Our target was a universal stress protein family member from Bacillaceae, possibly a single domain of it. The site spanned a helix, a strand and the loop between them.

Here is the target: MFNKILLATDGSNDSFYAAERTVELAQANSKVEVHVIHVADHAKAKTSALQYWNSSTKLKRIEKVKPIIELLQKHEIPYQFHYLQGDPGPEIVKFANNHHFDLVMIGSKGKNKLQELVLGSVSHKVAKRVQSPVMIVKSNAKQRTTNPVPFPESQSATK

And here is the starting nanobody: EVQLLESGGGEVQPGGSLRLSCAASGFTFRITAMSWYRQAPGKQREWVSTITTDGSTKYAESVKGRFTISRDNAKNTLYLQMSSLRAEDTAVYYCATSLTSNNPYDELFVLKWGQGTLVTVKP

In that design, CDR1 met the target's loop: Arg30 formed a salt bridge with target Glu76, and Ile31 rested against target Glu76 and Pro78. CDR3 covered the helix and strand, with Leu99 and Phe109 on a largely hydrophobic patch, Thr100 hydrogen-bonded to the backbone of target Phe81, and Asp106 paired with target Lys58.

Each nanobody mutant was ranked against the best design so far, which I'll call the baseline. All structures and binding effects came from computation, not from experiment.

## Mutant 1: positions 31, 102, 103

With proline in place of both Ile31 and Asn102, and tryptophan in place of Asn103, computed binding went down. Ile31 had lain against the target's loop, and Asn102 against target His82. Prolines restrict the backbone and may have distorted both CDRs, but no reliable pose emerged to check that.

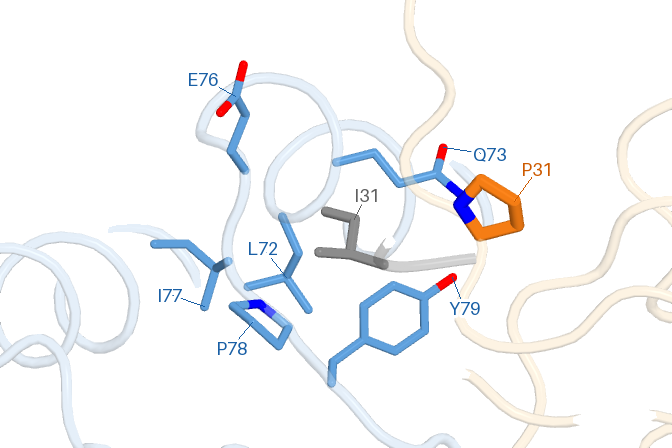
Proline (orange) in place of Ile31 (gray), overlaid on the baseline pose, with target residues including Glu76 and Pro78 in blue. Dashes in these pictures mark polar contacts in a single prediction; a bond that most other predictions lack is treated as absent in the text.

## Mutant 2: positions 31, 109

Tryptophan in place of Ile31, with tyrosine in place of Phe109, underperformed in silico. Phe109 had sat among target Lys58, Ile62 and Tyr83. A hydroxyl there, or extra bulk at 31, may have fitted poorly, though the mutant's placement was uncertain.

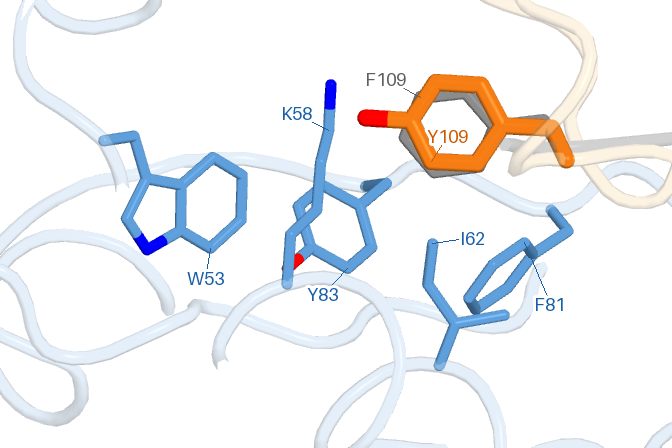
Tyrosine in place of Phe109, with target Lys58, Ile62, Phe81 and Tyr83.

## Mutant 3: positions 31, 53, 111

Glutamate in place of Ile31, valine in place of Thr53 and phenylalanine in place of Leu111 came out behind in the prediction. No dependable pose resulted. Glutamate might have been repelled by target Glu76, Ile31's neighbor, but Leu111's packing on target Lys66 was also at stake.

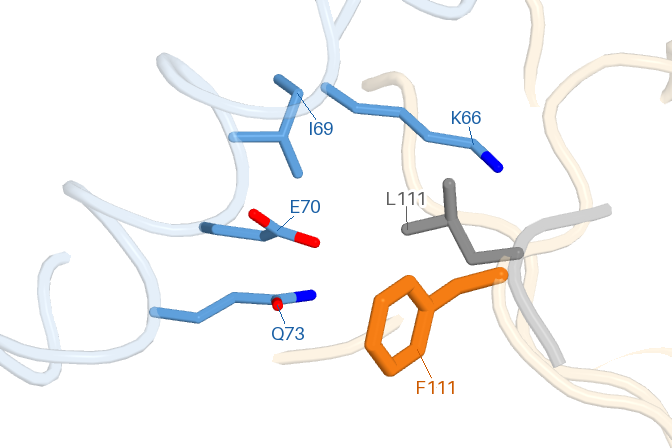
Phenylalanine in place of Leu111, overlaid on the baseline pose near target Lys66 and Ile69.

## Mutant 4: positions 53, 100, 103

Next came tryptophan in place of Thr53, valine in place of Thr100 and methionine in place of Asn103. Computed binding went up, and this became the baseline.

Where Thr53 had lacked a steady partner, tryptophan reached target Pro78. Val100 traded a hydrogen bond for packing against target Phe81 and Tyr83, and Met103 settled on that tyrosine, which asparagine had only grazed. The nanobody's Thr28 and Thr32 also gained hydrogen bonds to target Gln73. Added nonpolar contact plausibly helped, though no single mutation can take credit.

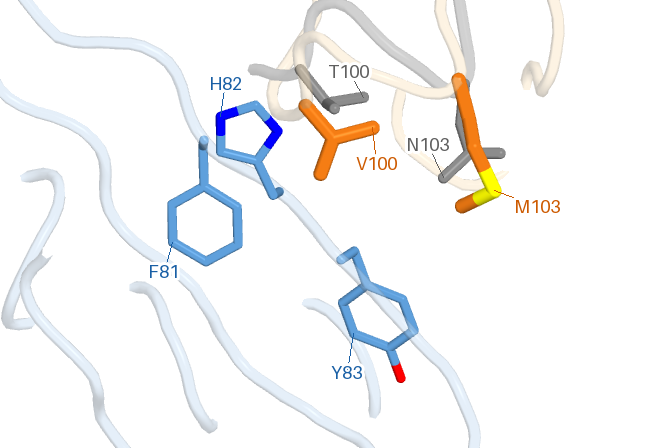
Valine in place of Thr100 and methionine in place of Asn103, with target Phe81, His82 and Tyr83.

## Mutant 5: positions 100, 101, 108

A mutant with threonine in place of Val100, asparagine in place of Ser101 and aspartate in place of Leu108 was predicted to bind far worse. Val100 had packed on the target's strand, Ser101 had hydrogen-bonded to its backbone, and Leu108 had leaned on target Lys58. Without a trustworthy pose, we can't say which mattered.

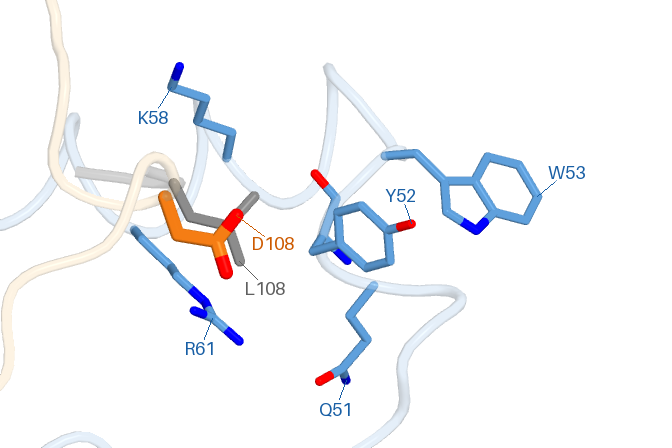
Aspartate in place of Leu108, overlaid on the baseline pose near target Lys58 and Arg61.

## Mutant 6: positions 28, 102, 105

Isoleucine in place of Thr28, aspartate in place of Asn102 and glycine in place of Tyr105 underperformed in silico. Position 28 lost its backbone hydrogen bond to target Gln73. Asp102 bonded to target His82, but asparagine's bond to the backbone of target Tyr83 disappeared. Position 105 had no steady contact either way, although glycine may have loosened CDR3.

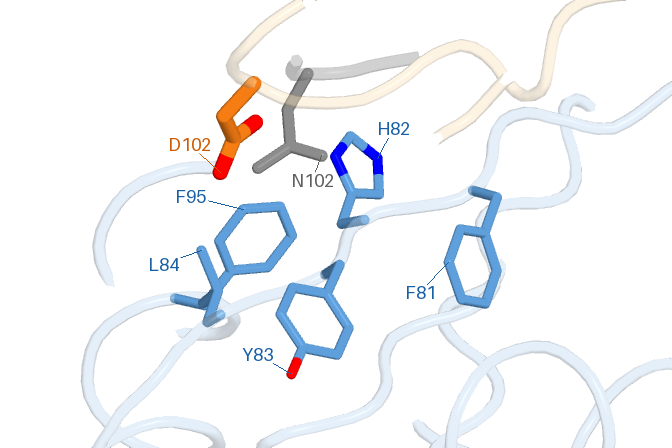
Aspartate in place of Asn102, with target Phe81, His82 and Tyr83.

## Mutant 7: positions 53, 102

With threonine in place of Trp53 and aspartate in place of Asn102, computed binding went down sharply. The old residues had held target Pro78, His82 and the Tyr83 backbone. Disturbing the loop and strand contacts together may have been too much for this baseline, but the mutant couldn't be placed reliably.

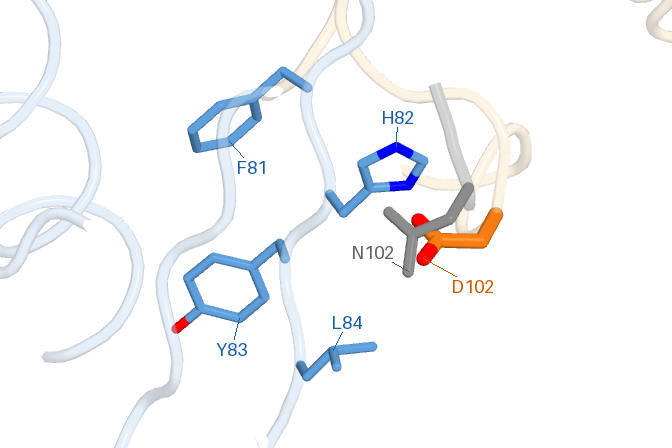
Aspartate in place of Asn102, with target Phe81 through Leu84.

## Mutant 8: positions 30, 99, 109

Tyrosine in place of Arg30, phenylalanine in place of Leu99 and glutamate in place of Phe109 came out far behind in the prediction. The pose was unresolved, so we have only chemistry to go on. Tyrosine couldn't keep the salt bridge to target Glu76, phenylalanine may have crowded target Ile62 and Ile69, and glutamate put a charge where a ring had met target Tyr83.

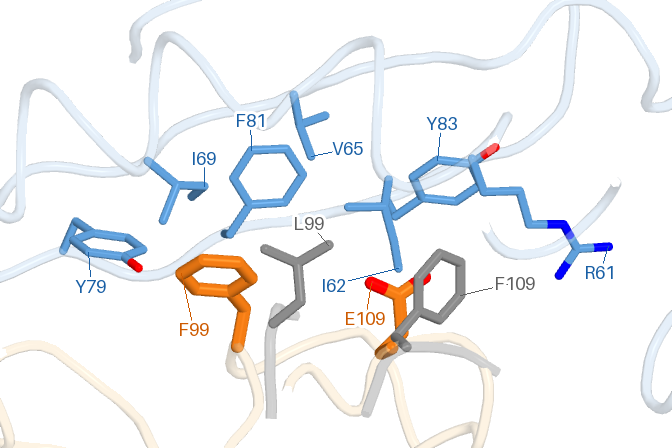
Phenylalanine in place of Leu99 and glutamate in place of Phe109, overlaid on the baseline pose near target Ile62, Ile69 and Tyr83.

## Mutant 9: positions 103, 110

Tryptophan in place of Met103, with glutamate in place of Val110, underperformed badly in silico. Flexible methionine may have suited target Tyr83 better than a bulky ring. Val110 had only brushed target Lys58, and with no credible pose, the cause stayed open.

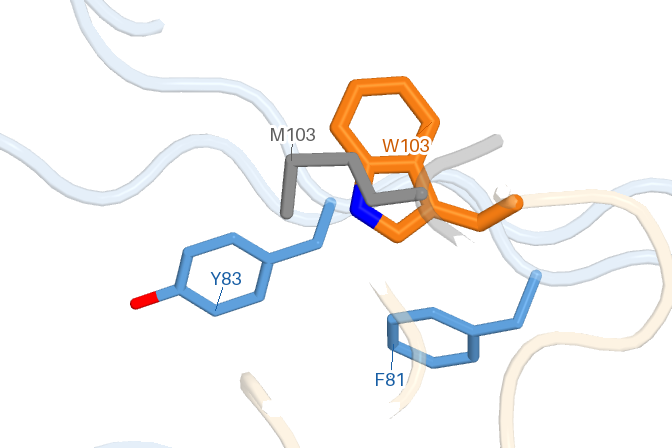
Tryptophan in place of Met103, overlaid on the baseline pose near target Phe81 and Tyr83.

## Mutant 10: positions 100, 111

Threonine in place of Val100, with aspartate in place of Leu111, came out ahead in the prediction and became the baseline.

Thr100 regained its hydrogen bond to the backbone of target Phe81. Leu111 had scarcely reached target Ile62, whereas aspartate formed a salt bridge with target Lys66. The nanobody's Leu108 and Phe109 also added packing on target Leu59 and Phe81, respectively. Together, these gains apparently outweighed losing the hydrogen bonds to target Gln73 and Leu99's contact with target Ile62.

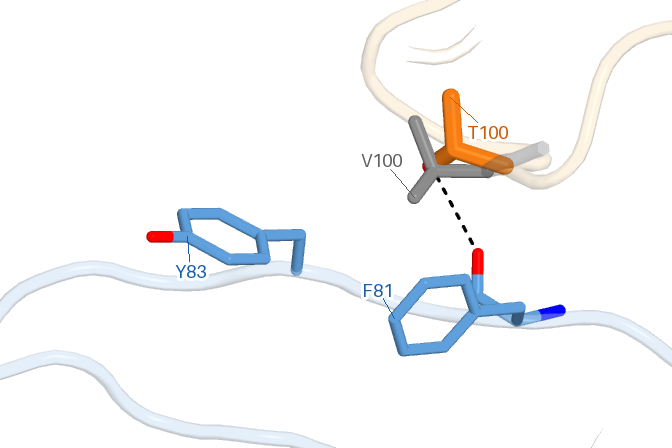
Threonine in place of Val100, with target Phe81 and Tyr83.

## Mutant 11: positions 103, 108

With asparagine in place of Met103 and aspartate in place of Leu108, the nanobody was predicted to bind worse. Asp108 gained a salt bridge to target Lys58 but lost touch with target Ser55, while Asn103 hardly reached target Tyr83. The new charge pair seemingly didn't repay the lost packing.

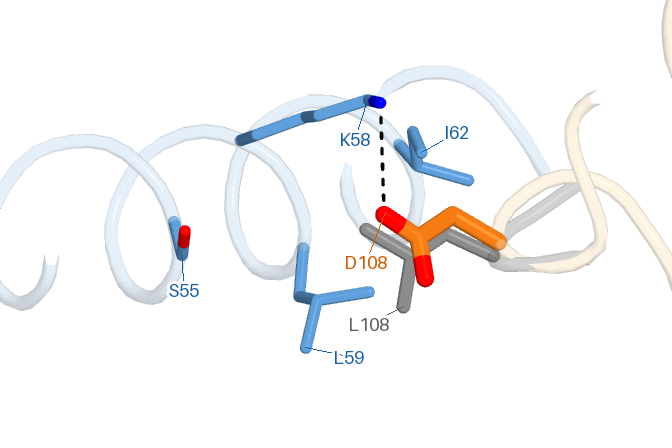
Aspartate in place of Leu108, with target Ser55, Lys58 and Leu59.

## Mutant 12: positions 53, 101, 108

Threonine in place of Trp53, leucine in place of Ser101 and aspartate in place of Leu108 sent computed binding down. Asp108 again paired with target Lys58. However, position 53 let go of target Pro78 and Tyr79, and Leu101 touched target Gln80 without serine's hydrogen bonds to target Phe81. Those losses may have dominated.

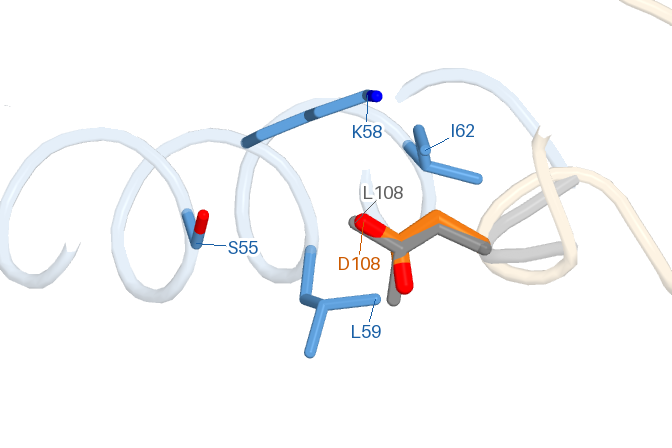
Aspartate in place of Leu108, with target Ser55, Lys58, Leu59 and Ile62.

## Mutant 13: positions 28, 108, 109

Aspartate in place of both Thr28 and Leu108, with tryptophan in place of Phe109, fell far behind in the prediction. Yet Asp108 formed salt bridges with target Lys58 and Arg61, and Trp109 spread onto target Arg61 and Val65. One likely cost was Asp28, which put a negative charge beside target Glu76, where threonine had simply packed.

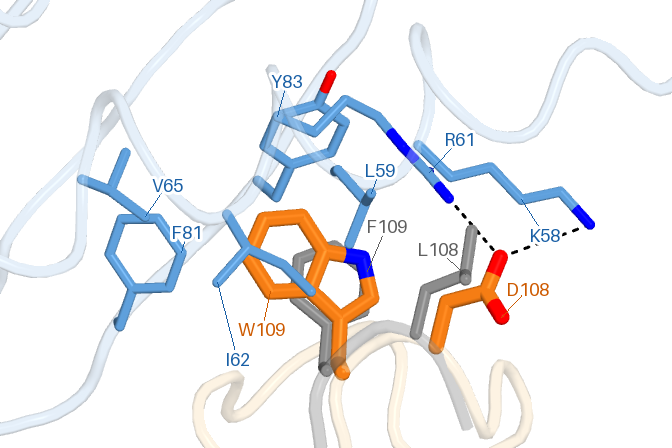
Tryptophan in place of Phe109 and aspartate in place of Leu108, with target Lys58, Arg61, Val65 and Tyr83.

## Mutant 14: positions 28, 31

Asparagine in place of both Thr28 and Ile31 underperformed in silico. Ile31 had covered target Gln73, Glu76, Ile77 and Pro78, and asparagine kept only the proline. Target Glu76 also lost its packing with position 28 and its salt bridge with the nanobody's Arg30, suggesting that CDR1's hold had loosened.

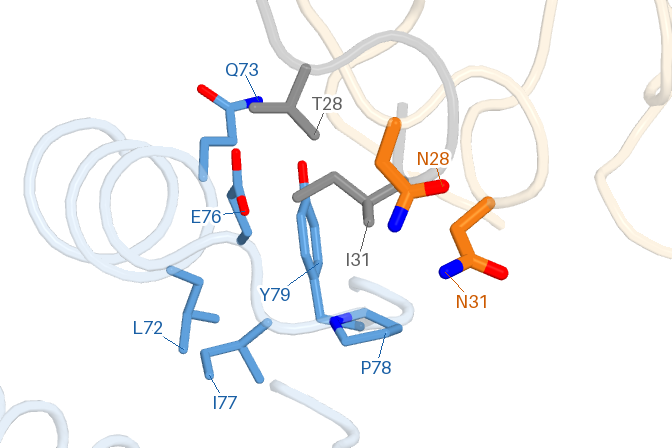
Asparagine in place of Ile31 and Thr28, with target Gln73, Glu76, Ile77 and Pro78.

## Mutant 15: positions 53, 101, 102

Threonine in place of Trp53, glutamate in place of Ser101 and aspartate in place of Asn102 outperformed the baseline in silico and replaced it.

Positions 101 and 102 gave up bonds to the strand's backbone, with Glu101 now hydrogen-bonding to target Gln80 and Asp102 to target His82. The nanobody's Thr28 gained a bond to the backbone of target Gln73, while position 53 left target Pro78 and Met103 left target Tyr83.

Notice that two of these mutations had fared very poorly in mutant 7. Here they accompanied Thr100, Glu101 and Asp111, so their effect appeared to depend on context.

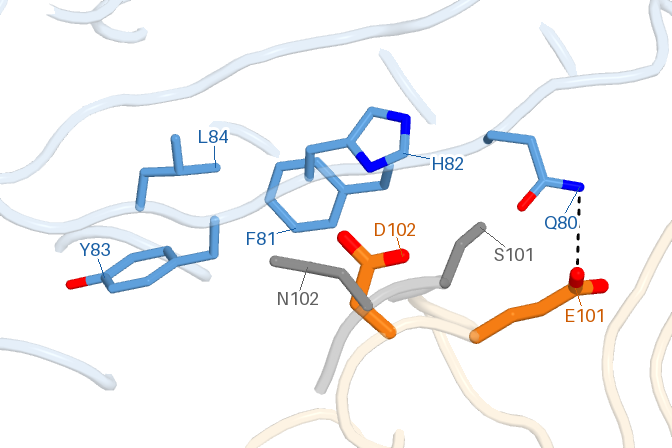
Aspartate in place of Asn102 and glutamate in place of Ser101, with target Gln80, Phe81 and His82.

## Mutant 16: positions 102, 108, 111

With asparagine in place of both Asp102 and Asp111, and alanine in place of Leu108, computed binding went down steeply. Neutral Asn111 touched target Lys66 without a salt bridge, and little Ala108 only skimmed the helix that leucine had packed against. Asn102 still bonded to target His82, but neighboring Glu101 lost its bond to target Gln80. Any of these could have contributed.

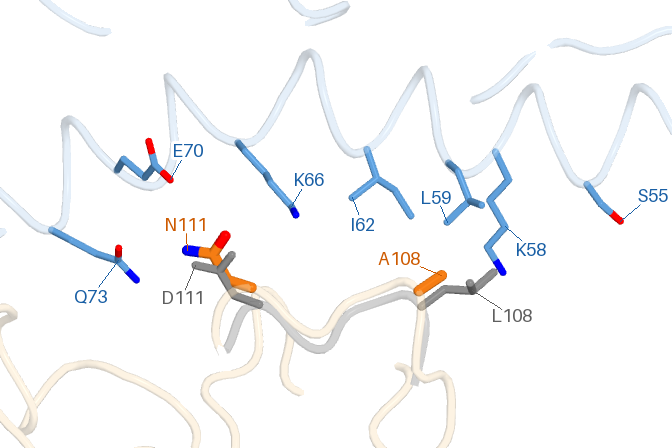
Alanine in place of Leu108 and asparagine in place of Asp111, with target Ser55, Lys58 and Lys66.

## Mutant 17: positions 32, 102, 111

A mutant with serine in place of Thr32, tyrosine in place of Asp102 and methionine in place of Asp111 was predicted to bind far worse. Thr32 had made only glancing contact with target Gln73, so removing the acidic partners of target His82 and Lys66 seems the likelier cause, though no convincing pose was available.

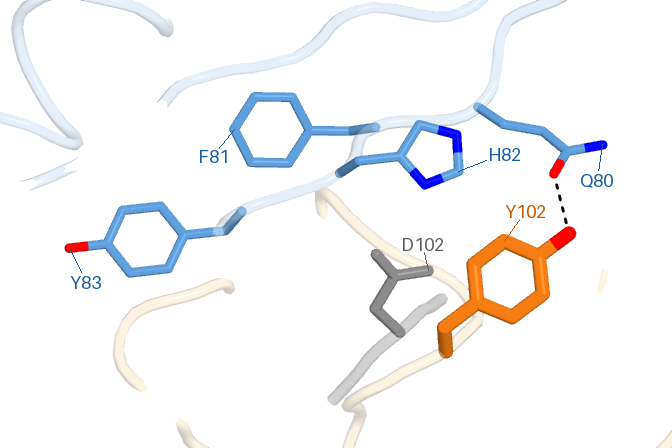
Tyrosine in place of Asp102, with target Gln80 through Tyr83.

## What this target wants

Mutant 15 ranked best overall, and was predicted to bind far better than the start, with a confidently modelled interface. It differed from the start by Glu101, Asp102, Met103 and Asp111.

Here is its sequence: EVQLLESGGGEVQPGGSLRLSCAASGFTFRITAMSWYRQAPGKQREWVSTITTDGSTKYAESVKGRFTISRDNAKNTLYLQMSSLRAEDTAVYYCATSLTEDMPYDELFVDKWGQGTLVTVKP

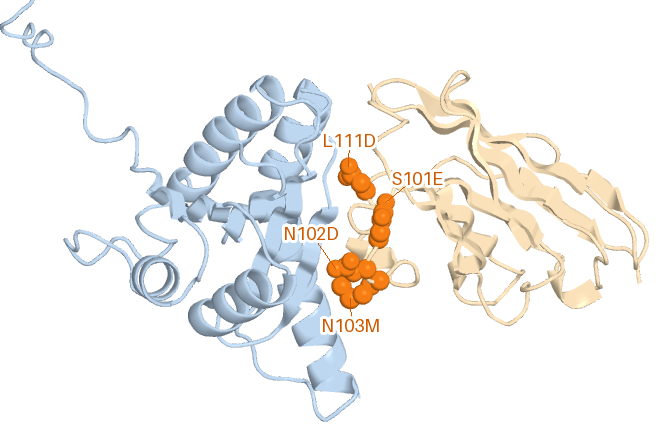
The final complex, with the target pale blue, the nanobody pale orange and side chains that differ from the start as orange spheres.

Because mutations came in groups, the lessons for single positions are inferences. Along the helix, the predictions favored hydrophobic packing flanked by acids: Leu99 on target Lys66 and Ile69, Leu108 on target Ser55 and Lys58, and Phe109 among target Ile62, Phe81 and Tyr83, with Asp106 and Asp111 pairing with target Lys58 and Lys66.

Along the strand, they favored hydrogen-bonding side chains in combination: Thr100 for the backbone of target Phe81, Glu101 for target Gln80 and Asp102 for target His82. At the loop, they favored compact, uncharged Thr28 and aliphatic Ile31.

They argued against placing an acid beside target Glu76, replacing the nanobody's Ile31 or Phe109, or removing the charge of its Asp111. And every mutant that gave up Leu108 came out behind in the prediction, even when it gained a salt bridge in return.